The target is an FMN-binding protein from a candidate division KSB1 bacterium: MIPKTNVVSAMLILGLSASMSVAGNPSGLTRQDCRQIFPGTNSSEAVRTLGSGVQWTEAWEQGSWGPAEEFRGYIFFKSQQHEGKTISVLVGVTNTGTIASVKVKGLAGVDEEFLAQFCGKSVQQNFALARTPEDLLSVPEKIRMMQGNLVLSESIVLAVNDIAPAANQVLN

The starting design is a 67-residue minibinder: PPLSPEERERSEAINEQMRRARRQRIQEAVDAGEEYVGYPPGDDEEEGDEDAPFRPLTAAELRARYL

In silico complex, binder last:
Amino acid sequence: MIPKTNVVSAMLILGLSASMSVAGNPSGLTRQDCRQIFPGTNSSEAVRTLGSGVQWTEAWEQGSWGPAEEFRGYIFFKSQQHEGKTISVLVGVTNTGTIASVKVKGLAGVDEEFLAQFCGKSVQQNFALARTPEDLLSVPEKIRMMQGNLVLSESIVLAVNDIAPAANQVLN
Amino acid sequence: PPLSPEERERSEAINEQMRRARRQRIQEAVDAGEEYVGYPPGDDEEEGDEDAPFRPLTAAELRARYL
Repeated sequence: MIPKTNVVSAMLILGLSASMSVAGNPSGLTRQDCRQIFPGTNSSEAVRTLGSGVQWTEAWEQGSWGPAEEFRGYIFFKSQQHEGKTISVLVGVTNTGTIASVKVKGLAGVDEEFLAQFCGKSVQQNFALARTPEDLLSVPEKIRMMQGNLVLSESIVLAVNDIAPAANQVLN
Repeated sequence: PPLSPEERERSEAINEQMRRARRQRIQEAVDAGEEYVGYPPGDDEEEGDEDAPFRPLTAAELRARYL
């Protein structure tokens, strides 16, 4: 069904999407995942996997009938291990390369104020974590860590930074 | 923060290009008699299952909804 894009864009036609519990969910993404990243999403493309292992799709909103569709943005994600659990950091990127949202799947209770710090910034920014208030005085665009959770904070920043090459490949 | 008028115009132009490209991919799938990834309407109660993926549409469904 998506013959050329599936073959060309995915060096690994990846079975990781089969980790979902629902039979016939090859993408690893659910409607809820897409809507959490881009509210209003009711359609998507097949998930593609890049050589880096980053996966991505297009999020769309279709009107009730016909060609009235609006592209909402790209969703990039990659599964990783955190404290023995598989988690995914999902990054929504607009058609101009701005991060619209960041969500973490596979962990409950991740601080949304922490994740919101990425929003409105370029996906190409190469984020760094501020561990002290002094870090923010010298480099105000650093990402403040989650209190009491340096390891997860670092993991999320690294995951978002891993999206930049994938986003460059897909958007350009 | 809201986009500037210039940024908005560029974003809208990109979206129009992407709509055209997607419609071309849909037309190609219909012409080949192939399924294409799409969705049943999200405003349908059957499509309210948050854990369900978006499903492929058949060529007939694609023609009825998009073409």

The site lies mostly on the target's strands, where aromatic W60, F71 and Y74 sit among acidic E45, E58, E69 and E70. The binder's first helix covers this patch and reaches target N95. Its strand runs beside target residues 42 to 46, a loop meets target T30 to Q32, and its third helix touches target Q62. Nothing here is measured: structures and binding effects alike are computational predictions.

Each variant is compared with the reference, the best design so far. Swaps are always in the binder.

Q: Would E to P at position 47 disrupt binding?

A: No, predicted binding looks undisturbed. Binder E47, in the second helix, makes a salt bridge and a backbone hydrogen bond to target R31. Proline keeps neither, which suggests they are dispensable. The starting design remains the reference.

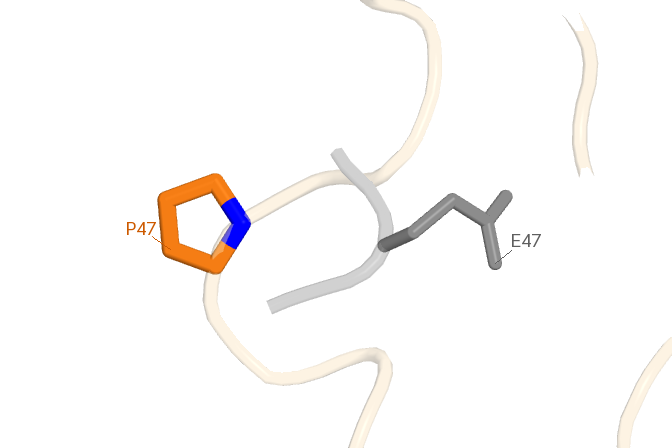
E to P at position 47, overlaid on the new pose, with the old side chain gray, the new one orange and no target residue (otherwise blue) in range. These views use one predicted model apiece and draw its polar contacts as dashes; the text follows the consensus of the predictions, so the two can differ.

Q: Would M to L at position 18, G to M at position 38 and F to P at position 54 together hurt binding?

A: No, they are predicted to help, and this becomes the reference. In the first helix, L18 keeps methionine's packing on target W60 and F71 but gives up E58 and Y74. On the binder's strand, M38 only grazes the target, while loop residue P54 abandons phenylalanine's contacts with target R31, C34 and T41 to S44.

The pose shifts, and new backbone hydrogen bonds link binder Y39 to target S43 and S44, and binder P40 to target R31. These may outweigh the losses, though no single swap can take the credit.

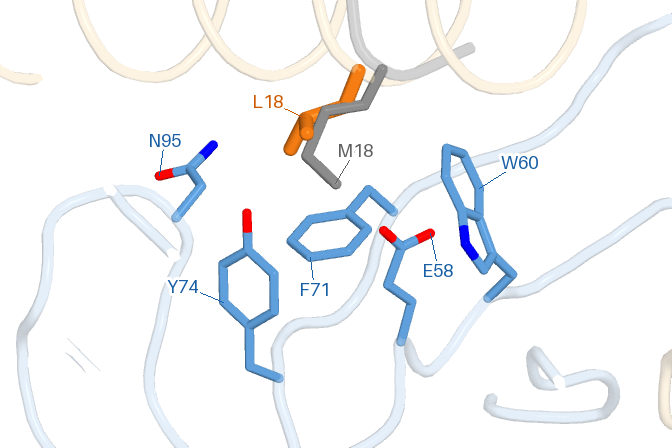
M to L at position 18, with target E58, W60, F71, Y74 and N95.

Q: Does the variant with Y to I at position 66 outperform the reference?

A: No, it is predicted to underperform. Binder Y66, in the third helix, rests against target Q62 and hydrogen-bonds to it. Isoleucine makes no lasting contact, and the pose shifts. It probably lacks both the reach and the polar tip this spot needs.

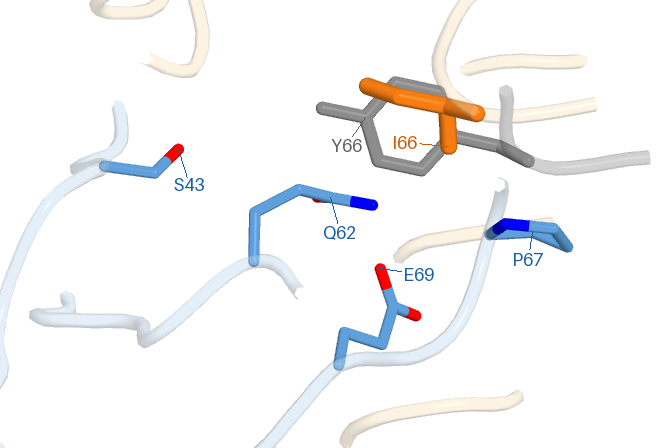
Y to I at position 66, with target S43, Q62, P67 and E69.

Q: Is E to D at position 47 better, worse or the same for binding?

A: About the same, by prediction. Binder E47 has no stable target contact in the current reference, and the shorter aspartate finds none either.

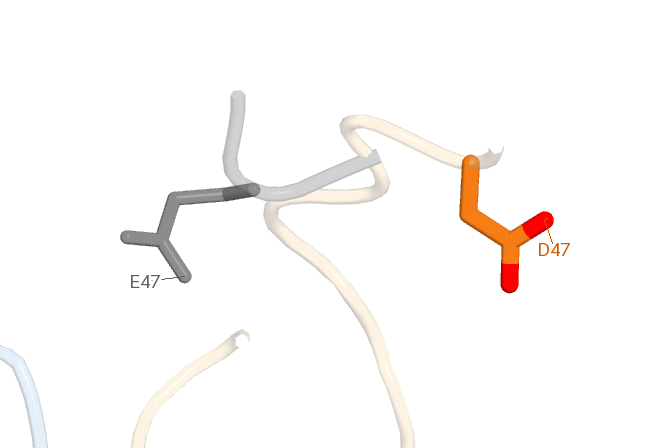
E to D at position 47, overlaid, with no target residue in range.

Q: Following S to L at position 11, how does the binder compare?

A: It is predicted to bind worse than the reference. Binder S11, in the first helix, hydrogen-bonds to target N95 through its side chain and backbone. Leucine loses these bonds, and binder N15 also lets go of N95. A small polar residue seems to support this whole network.

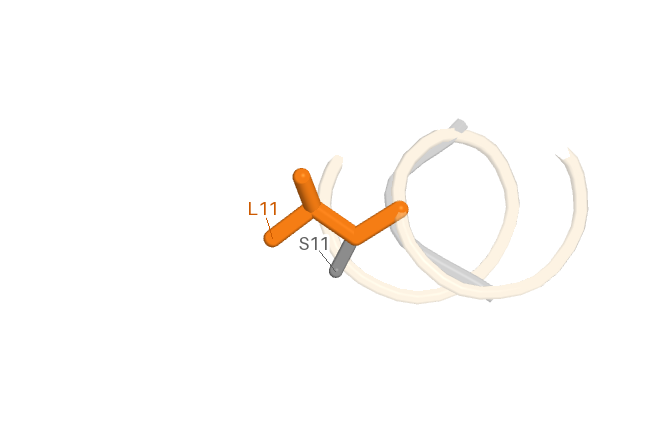
S to L at position 11, overlaid, with no target residue close enough to draw.

Q: Would D to T at position 49 disrupt binding?

A: No, modelled binding is about level. Binder D49, in a loop, only brushes target R31, so little seems lost when threonine makes no firm contact.

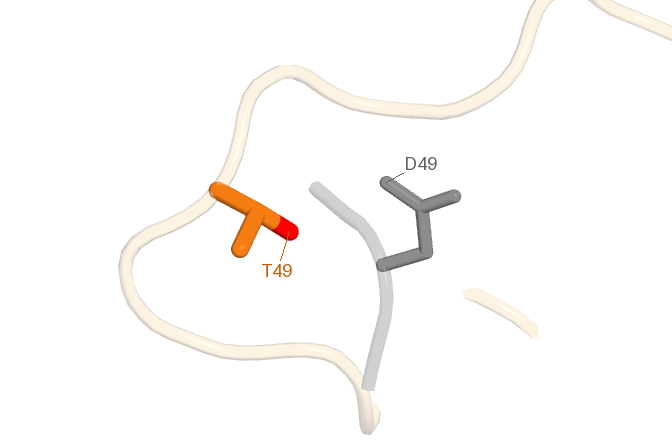
D to T at position 49, overlaid, with no target residue nearby.

Q: Would R to E at position 19 hurt how the binder sticks?

A: Yes, it is predicted to hurt. Binder R19, in the first helix, lies against target W60 and E69, and glutamate keeps only W60. Placing a negative charge near target E69 and E70 plausibly costs more than the contacts gained elsewhere return.

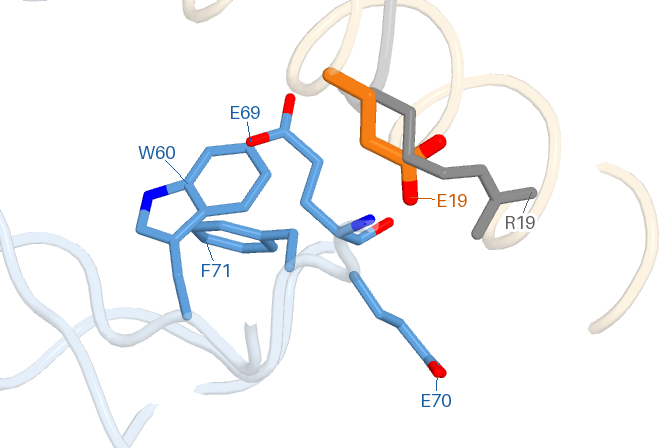
R to E at position 19, with target W60, E69, E70 and F71.

Q: Does the variant with E to L at position 47 outperform the reference?

A: No, they are predicted to perform alike. Neither side chain holds on to the target, so the hydrophobic leucine apparently has nothing to bury itself against.

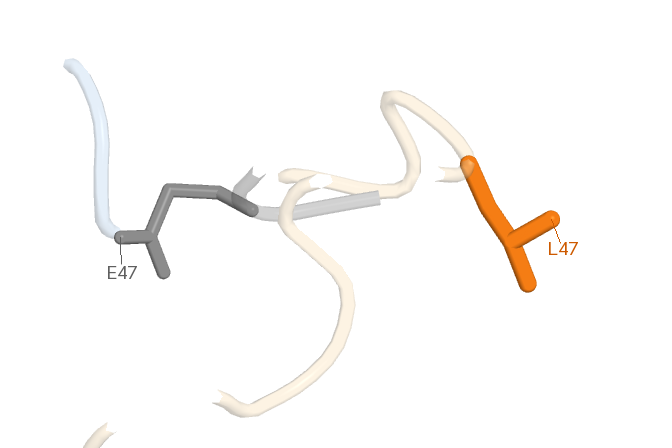
E to L at position 47, overlaid, with no target residue in range.

Q: Is Y to K at position 66 better, worse or the same?

A: Far worse, by prediction. Lysine loses tyrosine's packing and hydrogen bond with target Q62. The pose shifts, and although new contacts form around binder residues 38 to 40, the backbone bonds from binder Y39 and P40 to target S43, S44 and R31 disappear. With isoleucine also falling short, the tyrosine likely helps seat the whole binder.

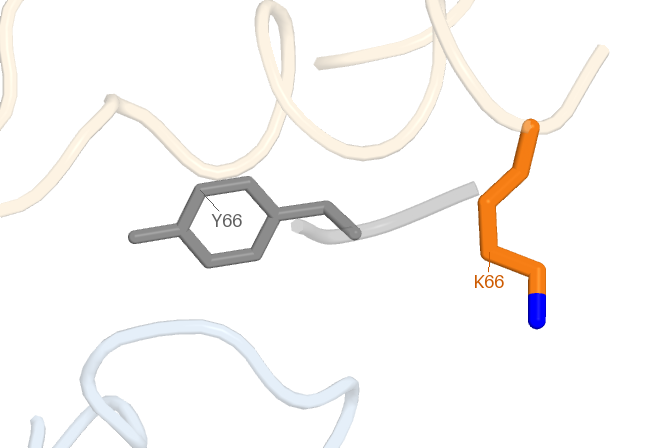
Y to K at position 66, overlaid, with no target residue close enough to draw.

Q: Following D to E at position 49, how does the binder compare?

A: It is expected to bind comparably. The longer acid loses aspartate's faint touch on target R31. Binder V37 picks up packing on target A46, but the reference stays.

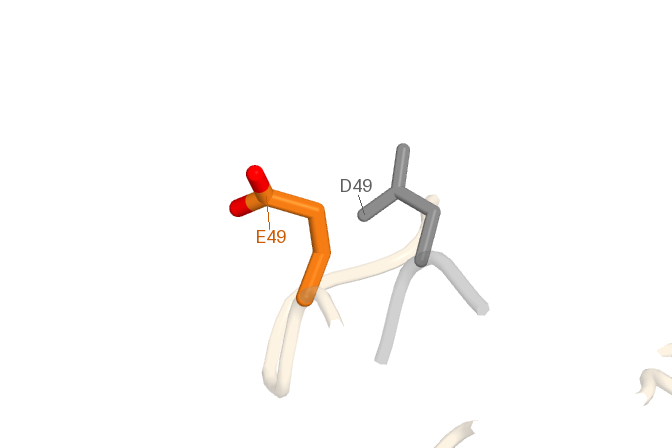
D to E at position 49, with no target residue nearby.

Q: Would R to A at position 19, M to I at position 38 and P to D at position 53 disrupt binding?

A: Yes, predicted binding weakens. Binder A19 still touches target W60 and E69, I38 still skims the target, and D53 has no stable partner. The pose shifts, and binder Y39 loses its bond to target S43. Removing the positive charge at 19 may matter, as the glutamate variant suggests, but these swaps cannot be separated.

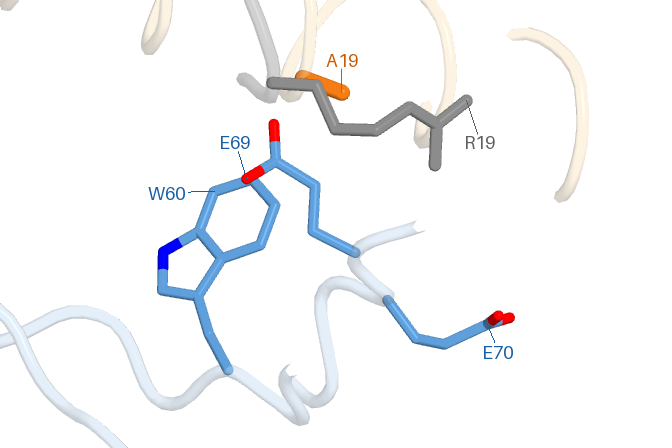
R to A at position 19, with target W60, E69 and E70.

Q: Would L to M at position 18, P to F at position 41 and E to D at position 46 hurt binding?

A: Yes, they are predicted to hurt. Binder M18 regains target E58 and Y74. In the loop, F41 gives up proline's contact with target Q62, keeps S43, and adds R31, C34, T41 and N42, including a backbone bond to N42. Binder position 46 stays out of contact. The interface looks richer, so the contacts do not explain the result.

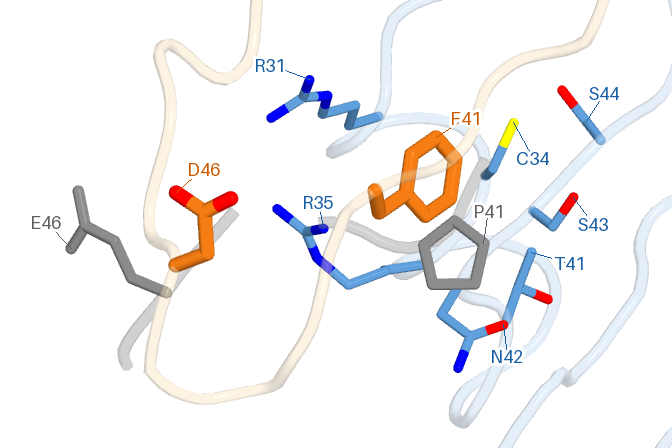
P to F at position 41 and E to D at position 46, with target R31, C34, R35 and T41 to S44.

Q: Does the variant with Y to I at position 39 outperform the reference?

A: Yes, it is predicted to bind better and becomes the reference. Binder I39 keeps the backbone bonds to target S43 and S44, while its packing moves from S44 to T30 and R31. Binder V37 and E50 also settle against target A46 and Q32, respectively. Isoleucine's branched shape favors strands and may fit this spot better than a bulky ring.

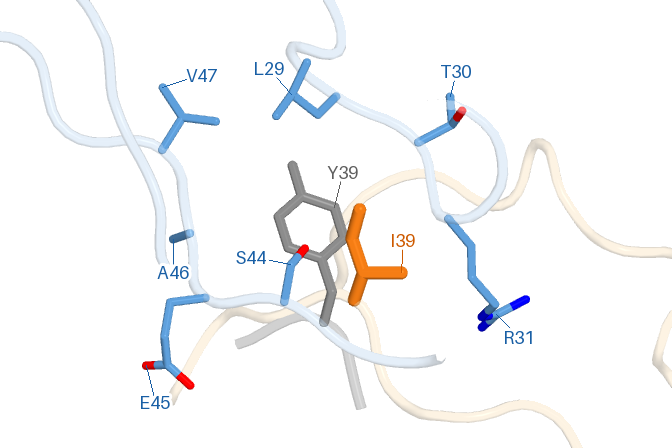
Y to I at position 39, with target L29 to R31 and S44 to V47.

Q: Is G to P at position 42 better, worse or the same?

A: About the same in the model. Proline turns this binder loop's light touch on target R31 into packing, but binder P41 loses contact with target N42. The two changes may cancel.

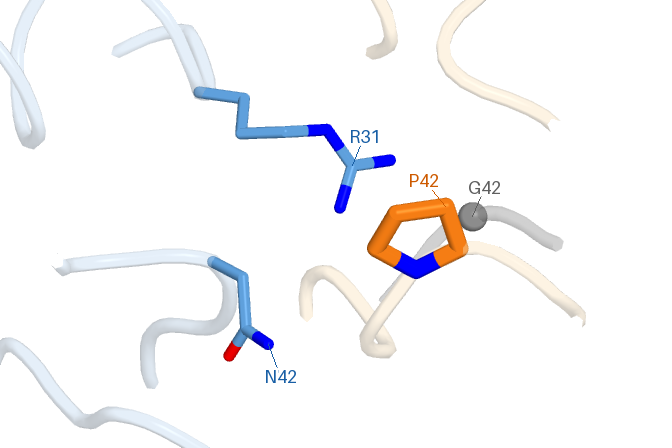
G to P at position 42, overlaid, with target R31 and N42.

Q: Following V to R at position 37, E to W at position 47 and D to R at position 51, how does the binder compare?

A: It is predicted to bind worse. Binder R37 loses valine's packing and backbone bond with target A46, and R51 only grazes target T30. Binder W47 reaches target R31, but binder P40 and D49 lose their backbone bonds to that arginine. The lost bonds are a plausible cause, though no one swap can be blamed.

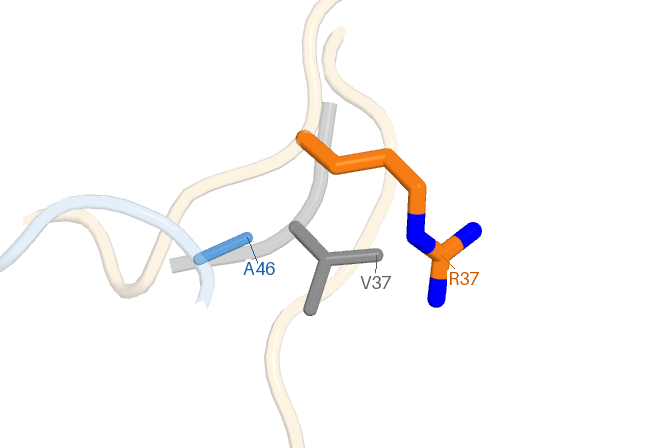
V to R at position 37, with target A46.

Q: Would L to V at position 18 disrupt binding?

A: No, predicted binding looks undisturbed. Valine still sits against target W60 and F71, so a smaller hydrophobic side chain appears sufficient. The reference keeps leucine.

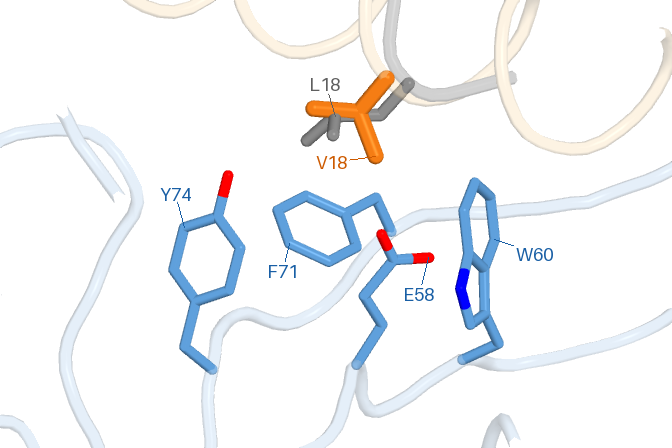
L to V at position 18, with target E58, W60, F71 and Y74.

Q: Would P to E at position 53 hurt how the binder sticks?

A: No, it is predicted to help, and this becomes the reference. Proline has no lasting contact here, whereas glutamate leans on target T30. Binder A52 takes over from E50 in pairing with the backbone of target R31. Binder R19 gains a bond to the backbone of target E69, while binder P41 loses target N42. Removing the rigid proline may let the loop settle more comfortably.

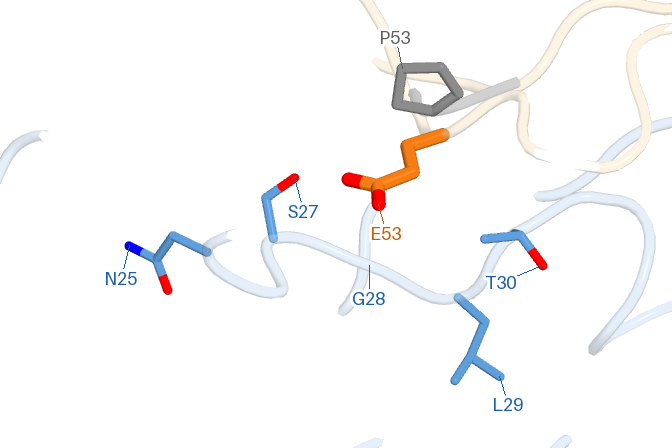
P to E at position 53, with target N25 and S27 to T30.

The best design overall carries M to L at position 18, G to M at position 38, Y to I at position 39, P to E at position 53 and F to P at position 54. It is predicted to bind far better than the start, with a confidently modelled interface.

Its sequence is: PPLSPEERERSEAINEQLRRARRQRIQEAVDAGEEYVMIPPGDDEEEGDEDAEPRPLTAAELRARYL

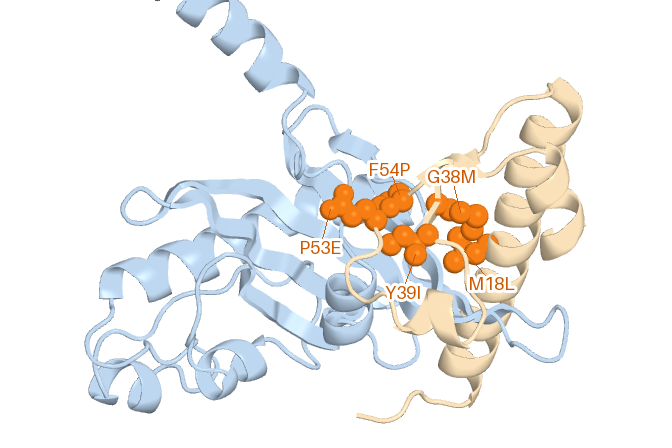
The final complex, with the target pale blue, the binder pale orange and side chains that differ from the start as orange spheres.

For this target, the predictions favor a first helix with a small hydrogen-bonding residue at 11, working with binder N15 to hold target N95, and leucine or valine at 18 against target W60 and F71. They also favor arginine at 19, beside the target's acids. Binder R22, R23 and R25 form salt bridges to that acidic patch, though no variant tests them.

Along the binder's strand, they favor backbone pairing with target S44 and A46, supplied by isoleucine at 39 and valine at 37. Glutamate suits loop position 53, beside target T30, and tyrosine suits 66, against target Q62. Binder positions 42, 47 and 49 tolerate the single swaps tried. The choices to avoid, by these predictions, are leucine at 11, an acid at 19, and isoleucine or especially lysine at 66.